The surface this nanobody covers on its target, an ArsR-family regulatory protein from Bacillota, combines parts of two helices, the strands between them in the sequence, and short connecting loops. It is mostly polar and carries both kinds of charge.

Target sequence, possibly one domain of the protein: MANRGEDDMNLLPALKALADENRLKIIVLLRRENYCVNALAHRLELSEAAISQHLKVLREADLVVGEKISYWVHYHVKEQNLKKIGLMLENLEDHIDVPPECQEDHERDCCN

Starting nanobody: EVQLVESGGGLVQAGGSLRLSCVASGIIDDLYVMAWYRQPPGNERDWVATINRYGTYYADSVKGRFTVSRDNAKNTLYLQMNSLEPEDTATYYCWDADEEIWGQGTLVTVSS

The two are predicted to dock like this:
């Protein structure tokens, strides 16, 4: 497995993946202990199918990874990627393009 | 780029002890989820132990005999292996969940 490089998080898909109460709860639980699908389902009182779908969304956004432990797949949060999202939010201007600044010296044309 | 280098393997008599080290190199400040796996000769790679920020977890076959620990200041993961049995003979691999990378492995041979 190769490293992803310096600029490997896409902010918008990651934020969309985190924009769900149950997926946030999954992140919190996974940061506390290793869980498999059925343990998460029990803990959150959701079906295993629902948990599997939430994990799929998180995995496709590169926020979690599965680890085979004996006969079960346990999930872990990719902590560096969560940290990267936080830093990107603090520096949005580096990651989100906006229309160019006004070219005229008349501030009224830009703000009125 | 992050690389993992295991060391400390070798030949030991049954009942003996070894301590494995896994040094992470490159740009890595936080080792949140790391694990040890082992691959016995002619078999698949099996999970041994995991460490995260909240605790340590062990395969049933090694509980009470092996201890995983880490030193974040040195970017080093350890596996203390006591009461070794011939069934512990394997190549031991270090794994980093955040980077999804493996070390090259270190061979442990336990003779009876």
């Amino acid at each position: 497995m190769a490293n992803r490089g310096e600029d490997d998080m896409n902010l918008l898909p990651a934020l969309k993946a985190l924009a769900d109460e149950n997926r946030l709860k999954i992140i919190v639980l996974l940061r506390r202990e290793n869980y498999c699908v059925n343990a998460l389902a029990h803990r959150l009182e959701l079906s295993e199918a629902a948990i599997s779908q939430h994990l799929k969304v998180l995995r496709e956004a590169d926020l979690v990874v599965g680890e085979k432990i004996s006969y079960w797949v346990h999930y872990h949060v990719k902590e560096q990627n969560l940290k990267k999202i936080g830093l990107m939010l603090e520096n949005l201007e580096d990651h989100i393009d906006v229309p160019p600044e006004c070219q005229e010296d008349h501030e009224r044309d830009c703000c009125n | 780029e992050v690389q993992l280098v295991e060391s400390g393997g070798g030949l030991v008599q049954a009942g003996g002890s070894l301590r494995l080290s896994c040094v992470a190199s490159g740009i890595i400040d936080d080792l949140y989820v790391m694990a040890w796996y082992r691959q016995p000769p002619g078999n698949e790679r099996d999970w041994v132990a995991t460490i995260n920020r909240y605790g340590t977890y062990y395969a049933d076959s090694v509980k009470g005999r092996f201890t995983v620990s880490r030193d974040n200041a040195k970017n080093t993961l350890y596996l203390q292996m006591n009461s070794l049995e011939p069934e512990d003979t394997a190549t031991y691999y270090c794994w980093d969940a955040d980077e999804e990378i493996w070390g090259q492995g270190t061979l442990v041979t336990v003779s009876s």

Numbering runs sequentially along each chain, with no antibody scheme. Nothing here comes from experiment: structures and binding effects alike are computed. Each mutant is made from the running best and compared with it.

The first mutant is A35L+Y54W, enlarging binder residues in CDR1 and CDR2. The starting nanobody cannot be placed reliably on the target, so neither has known contacts. There is reason to expect that the pair makes binding weaker. Placement stays uncertain, leaving no contacts to explain why.

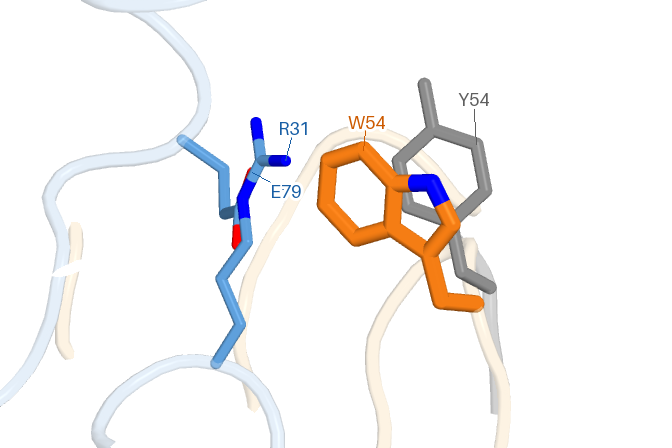
Y54W near target Arg31 and Glu79, with the old binder overlaid on the new pose, the old side chain gray, the new one orange and target residues blue. These views use one predicted model apiece and draw its polar contacts as dashes; only those that persist from model to model count as bonds in the text.

T50D puts a negative charge in place of CDR2's Thr50, whose partners are likewise unknown. Taken on its own, it appears to disfavor binding in the model. The mutant has no dependable pose either, so the cause is unclear.

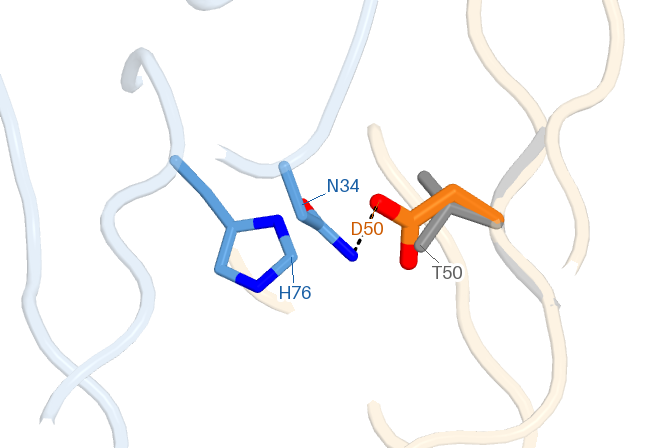
T50D near target Asn34 and His76, with the old binder overlaid on the new pose.

T50S keeps that threonine's hydroxyl and removes its methyl. Predicted binding holds about level. That suits a conservative swap, though the pose remains unresolved and Thr50 stays.

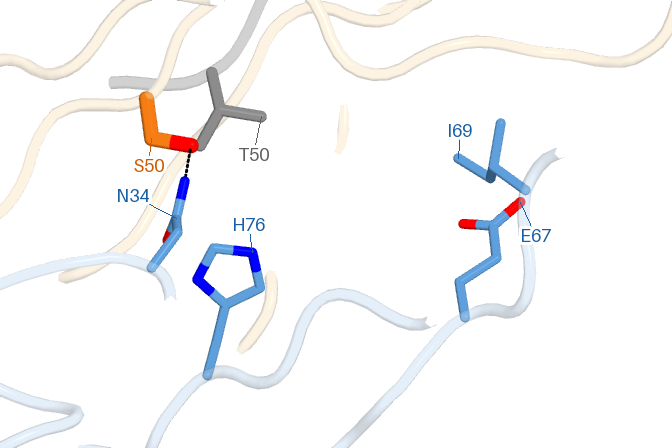
T50S with target Asn34, Glu67, Ile69 and His76.

R53H+E99D shortens two charged binder residues, in CDR2 and CDR3, neither with established contacts. Under this variant, interaction with the target is expected to be essentially unaffected. No trustworthy pose emerges, and neither mutation is kept.

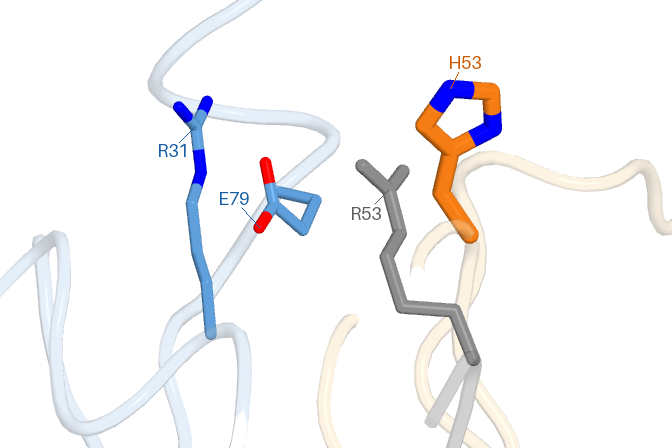
R53H with target Arg31 and Glu79.

T50R+A97F replaces two small residues, still unplaced on the target, with large ones in CDR2 and CDR3. The expectation is that this makes binding weaker. With the docking still uncertain, neither mutation can be singled out.

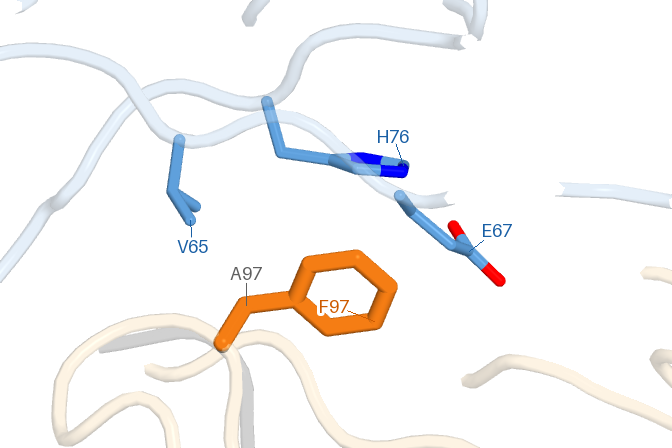
A97F with target Val65, Glu67 and His76.

T50D+Y57Q retries the aspartate while changing CDR2's Tyr57, also without known partners, to glutamine. Taken together, they appear binding-neutral in the prediction. Since T50D alone fares worse, Gln57 may compensate, but that is tentative without a reliable pose. Neither is kept.

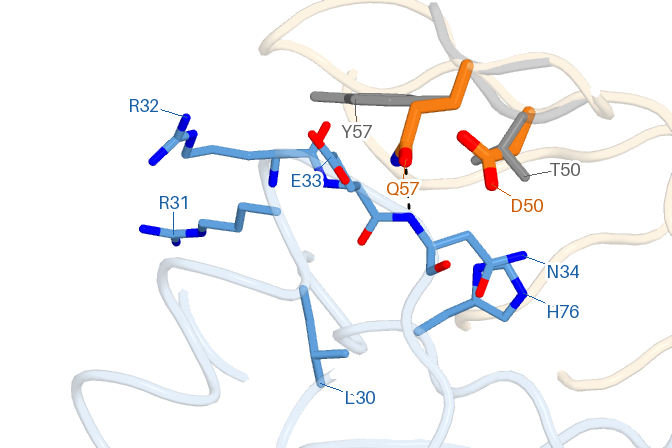
Y57Q+T50D beside target Leu30 through Asn34 and His76, with the old binder overlaid on the new pose.

V33G strips the side chain from CDR1's Val33, whose contacts are undefined. Computed binding worsens. No interface can be trusted to explain this, so the starting nanobody remains the running best.

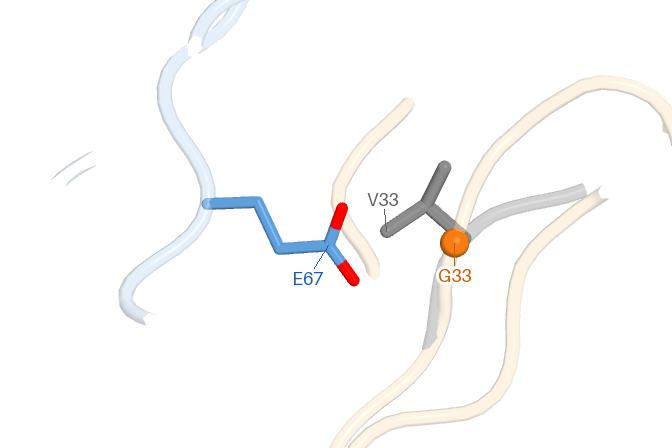
V33G near target Glu67, with the old binder overlaid on the new pose.

Y32D exchanges the neighboring Tyr32, also unplaced, for a small acid. Under this variant, interaction with the target is predicted to be favored. A credible pose now appears, with binder Asp32 hydrogen bonding to the target's helical Gln80. That bond may help settle CDR1, and this becomes the running best.

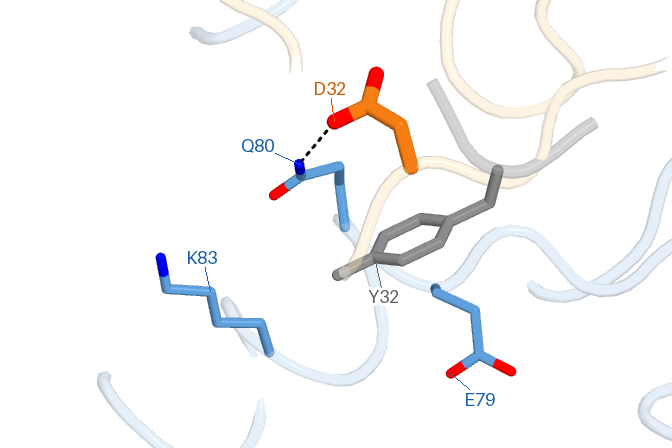
Y32D with target Glu79, Gln80 and Lys83.

V33S+N52K changes Val33, which rests against target Glu79, and CDR2's Asn52, which hydrogen bonds to the backbone of target Arg31. There is reason to expect that the pair makes binding stronger. The pose shifts: Ser33 sits against target His76, while Lys52 hydrogen bonds to the target backbone at Leu30, Glu33 and Tyr75 and lies along Asn34 and His76. Binder Asp29 gains a salt bridge to target Lys83 and framework Tyr37 bonds to target Glu67 and the Lys68 backbone, though the bond to Gln80 goes. Lysine's amine plausibly suits that cluster of backbone carbonyls, but this mutant cannot divide the credit. Both mutations carry forward.

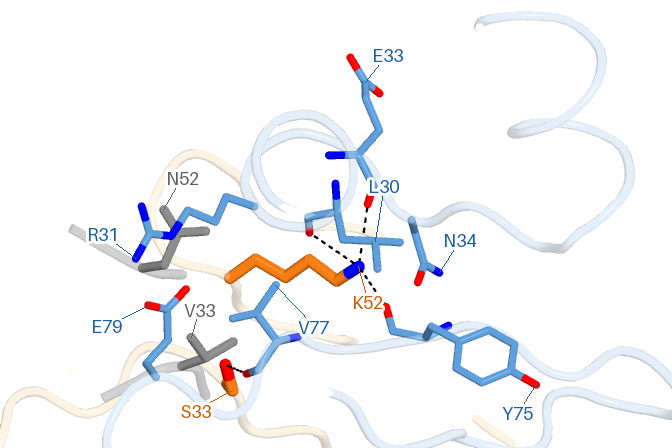
V33S+N52K with target Leu30, Arg31, Glu33, Asn34, Tyr75, Val77 and Glu79.

S33V+Y54R alters Ser33, against target His76, and Tyr54, which leans on target Arg31 and Arg32 and shares a backbone hydrogen bond with Arg31. Taken together, they appear to disfavor binding strongly in the model. Val33 still meets His76, but Arg54 only grazes Arg31, and binder Lys52 loses its hold on Tyr75 and His76. An arginine facing target arginines may be repelled, although the valine could contribute too.

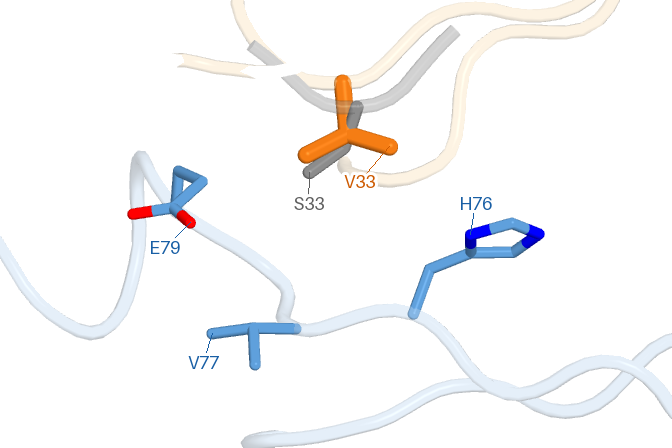
S33V with target His76, Val77 and Glu79.

A97L enlarges CDR3's Ala97, which touches target His76 on its strand. Predicted binding worsens sharply. The nanobody can no longer be placed with confidence, suggesting there is little room here for more than a methyl group.

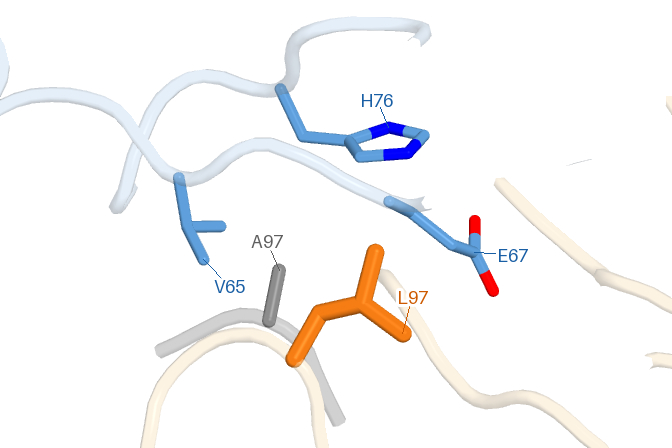
A97L with target Val65, Glu67 and His76.

K52T shortens the lysine that bonds to the target backbone at Leu30, Glu33 and Tyr75. Under this variant, interaction is expected to be heavily disfavored. Thr52 merely brushes target Arg31, the pose moves, and binder Tyr37 loses its bonds to target Glu67 and Lys68. Threonine probably lacks both the reach and the charge that this site rewards.

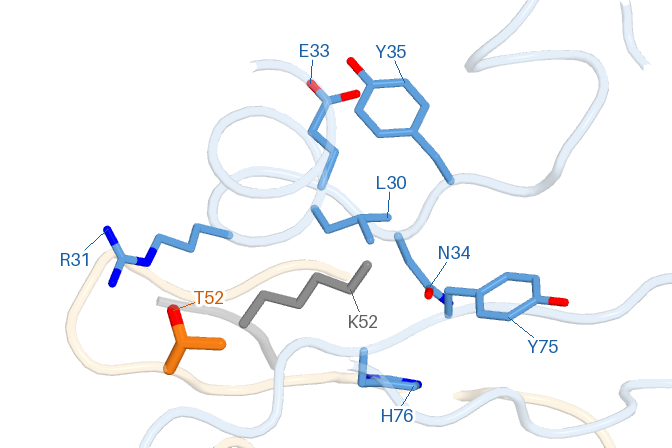
K52T with target Leu30, Arg31, Glu33, Asn34, Tyr35, Tyr75 and His76.

T50R+D98Q changes Thr50, now hydrogen bonded to target Glu67, and CDR3's Asp98, which bonds through its backbone to target Lys78 and through its side chain to the backbone of Glu79 and Gln80. There is reason to expect much weaker binding. Arg50 bonds to target Asn34 and His76 instead of Glu67. Gln98 keeps the Gln80 bond and reaches Asn81 but loses the bonds to Lys78 and Glu79. Aspartate often caps the start of a helix, which may be its job here, though either mutation could be responsible.

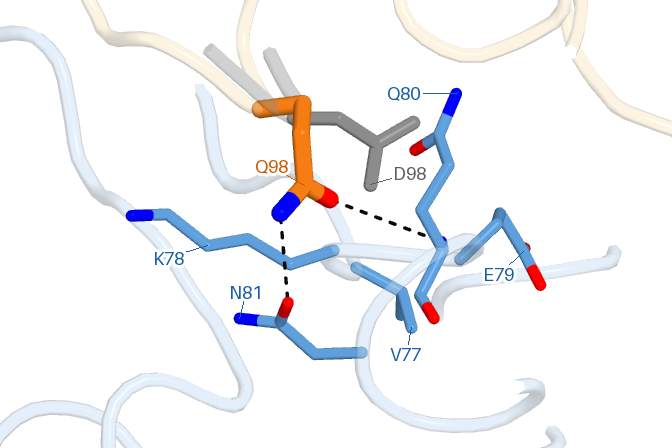
D98Q with target Val77 through Asn81.

T50K replaces the same Glu67-bonded threonine with no other mutation. Taken on its own, it appears to disfavor binding strongly in the prediction. Lys50 bonds to target Asn34 and His74 rather than pairing with Glu67. Meanwhile binder Lys52 loses contact with target His76, Trp47 with Ile69, and Tyr37 with the Lys68 backbone. A long cation here probably crowds its neighbors, which would fit the arginine mutants too.

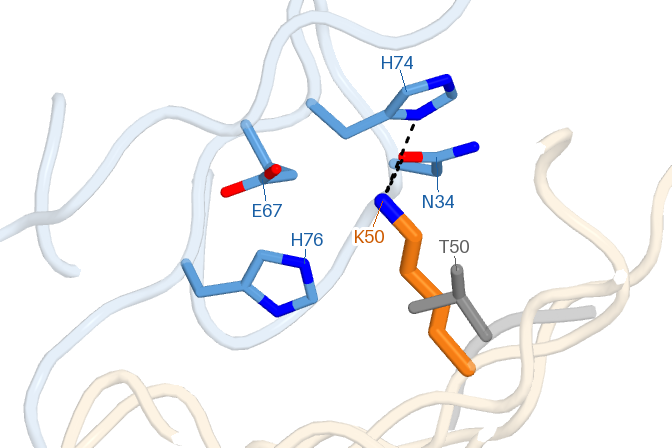
T50K with target Asn34, Glu67, His74 and His76.

Y57H changes the tyrosine that hydrogen bonds to the backbone of target Arg32 and lies over the Glu33 and Asn34 loop. Computed binding improves. His57 preserves those contacts and adds a bond to the Asn34 backbone, while binder Arg53 gains a backbone bond to target Arg31 and contact with Glu79. The smaller ring, with two nitrogens available for hydrogen bonding, seems to let CDR2 seat more closely. This is the new running best.

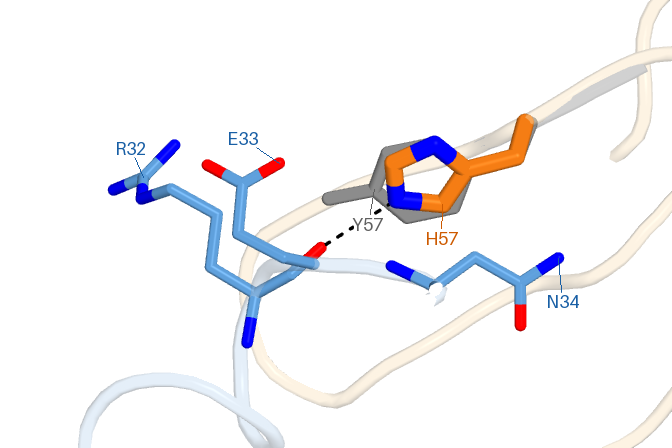
Y57H with target Arg32, Glu33 and Asn34.

K52N restores the original asparagine in place of the lysine, still bonded to the target backbone at Leu30, Glu33 and Tyr75. Under this variant, interaction is predicted to be strongly disfavored. Asn52 bonds only to the backbone of target Arg31, the pose shifts, and binder Arg53 lets go of Arg31. With Ser33 unchanged, this isolates the lysine's value and, like K52T, suggests a short neutral side chain cannot substitute.

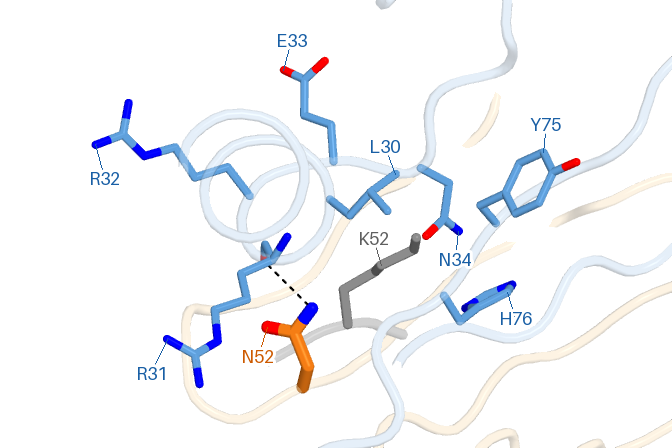
K52N with target Leu30 through Asn34, Tyr75 and His76.

D32Y returns tyrosine to CDR1, where Asp32 now rests against target Glu79. There is reason to expect that it makes binding stronger. Tyr32 covers both Glu79 and Gln80, the backbone of binder Asp30 bonds to target Gln80, and Lys52 adds a bond to target His76. Aspartate's earlier bond to Gln80 disappeared when the pose shifted, leaving an acid beside an acid, so a neutral ring likely suits the present arrangement better. The reversion is kept.

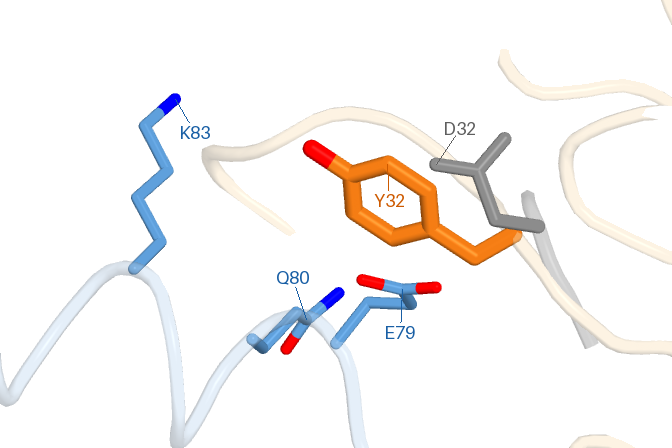
D32Y with target Glu79, Gln80 and Lys83.

G55L+E100Y changes CDR2's Gly55, which just skims target Arg31 and Arg32, and CDR3's Glu100, which touches target Val65 and forms a salt bridge with Lys78 while sitting near the acidic Asp62. Taken together, they appear to disfavor binding greatly in the model. Leu55 meets target Arg32 and Glu33, and Tyr100 keeps Val65, but the salt bridge is gone and binder Lys52 loses contact with Arg32 and Asn34 and its bond to His76. Lost charge pairing, a disturbed CDR2 or both could be the cause.

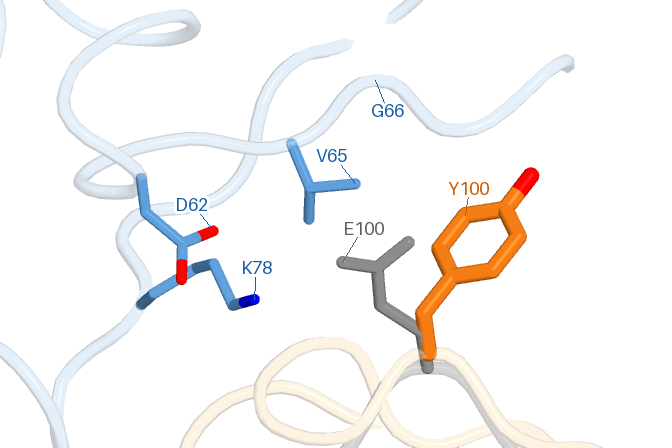
E100Y with target Asp62, Val65, Gly66 and Lys78.

The best design overall is V33S+N52K+Y57H, with position 32 back at tyrosine. It has a confidently modelled interface and is predicted to bind far better than the start.

Final sequence: EVQLVESGGGLVQAGGSLRLSCVASGIIDDLYSMAWYRQPPGNERDWVATIKRYGTHYADSVKGRFTVSRDNAKNTLYLQMNSLEPEDTATYYCWDADEEIWGQGTLVTVSS

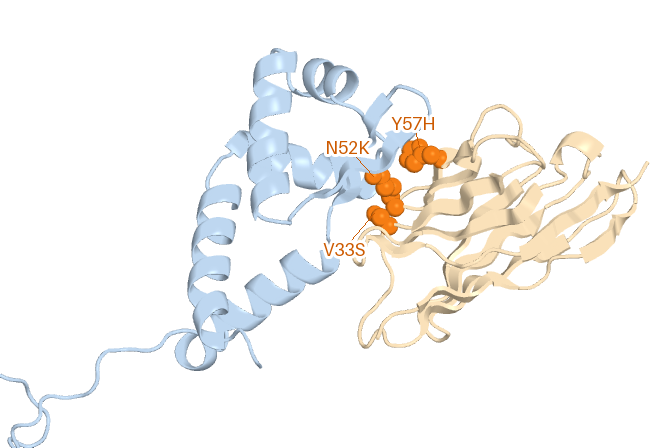
The final complex, with the target pale blue, the binder pale orange and side chains that differ from the start as orange spheres.

The predictions favor a binder that hydrogen bonds to this target's exposed backbone. The clearest need is lysine at binder position 52, reaching target Leu30, Glu33 and Tyr75, supported by histidine at 57 along the Arg32 to Asn34 stretch. Around target His76 they favor small side chains: alanine at binder position 97, threonine at 50 and, less certainly, serine at 33. In this pose, tyrosine at 32 suits target Glu79 and Gln80.

The modelled interface also uses binder Tyr54 against target Arg31 and Arg32, Asp98 at the helix start beside Lys78, and Glu100 paired with Lys78, though these were only changed alongside other mutations. Binder Asp29 and Arg53 form salt bridges with target Lys83 and Glu79, while Tyr37, Trp47 and Trp95 cover the strands at Glu67, Ile69 and His76. The predictions argue against shortening Lys52, adding bulk at 97, placing a long cation at 50 or leaving an acid beside target Glu79, and more tentatively against putting arginine opposite the target's own arginines.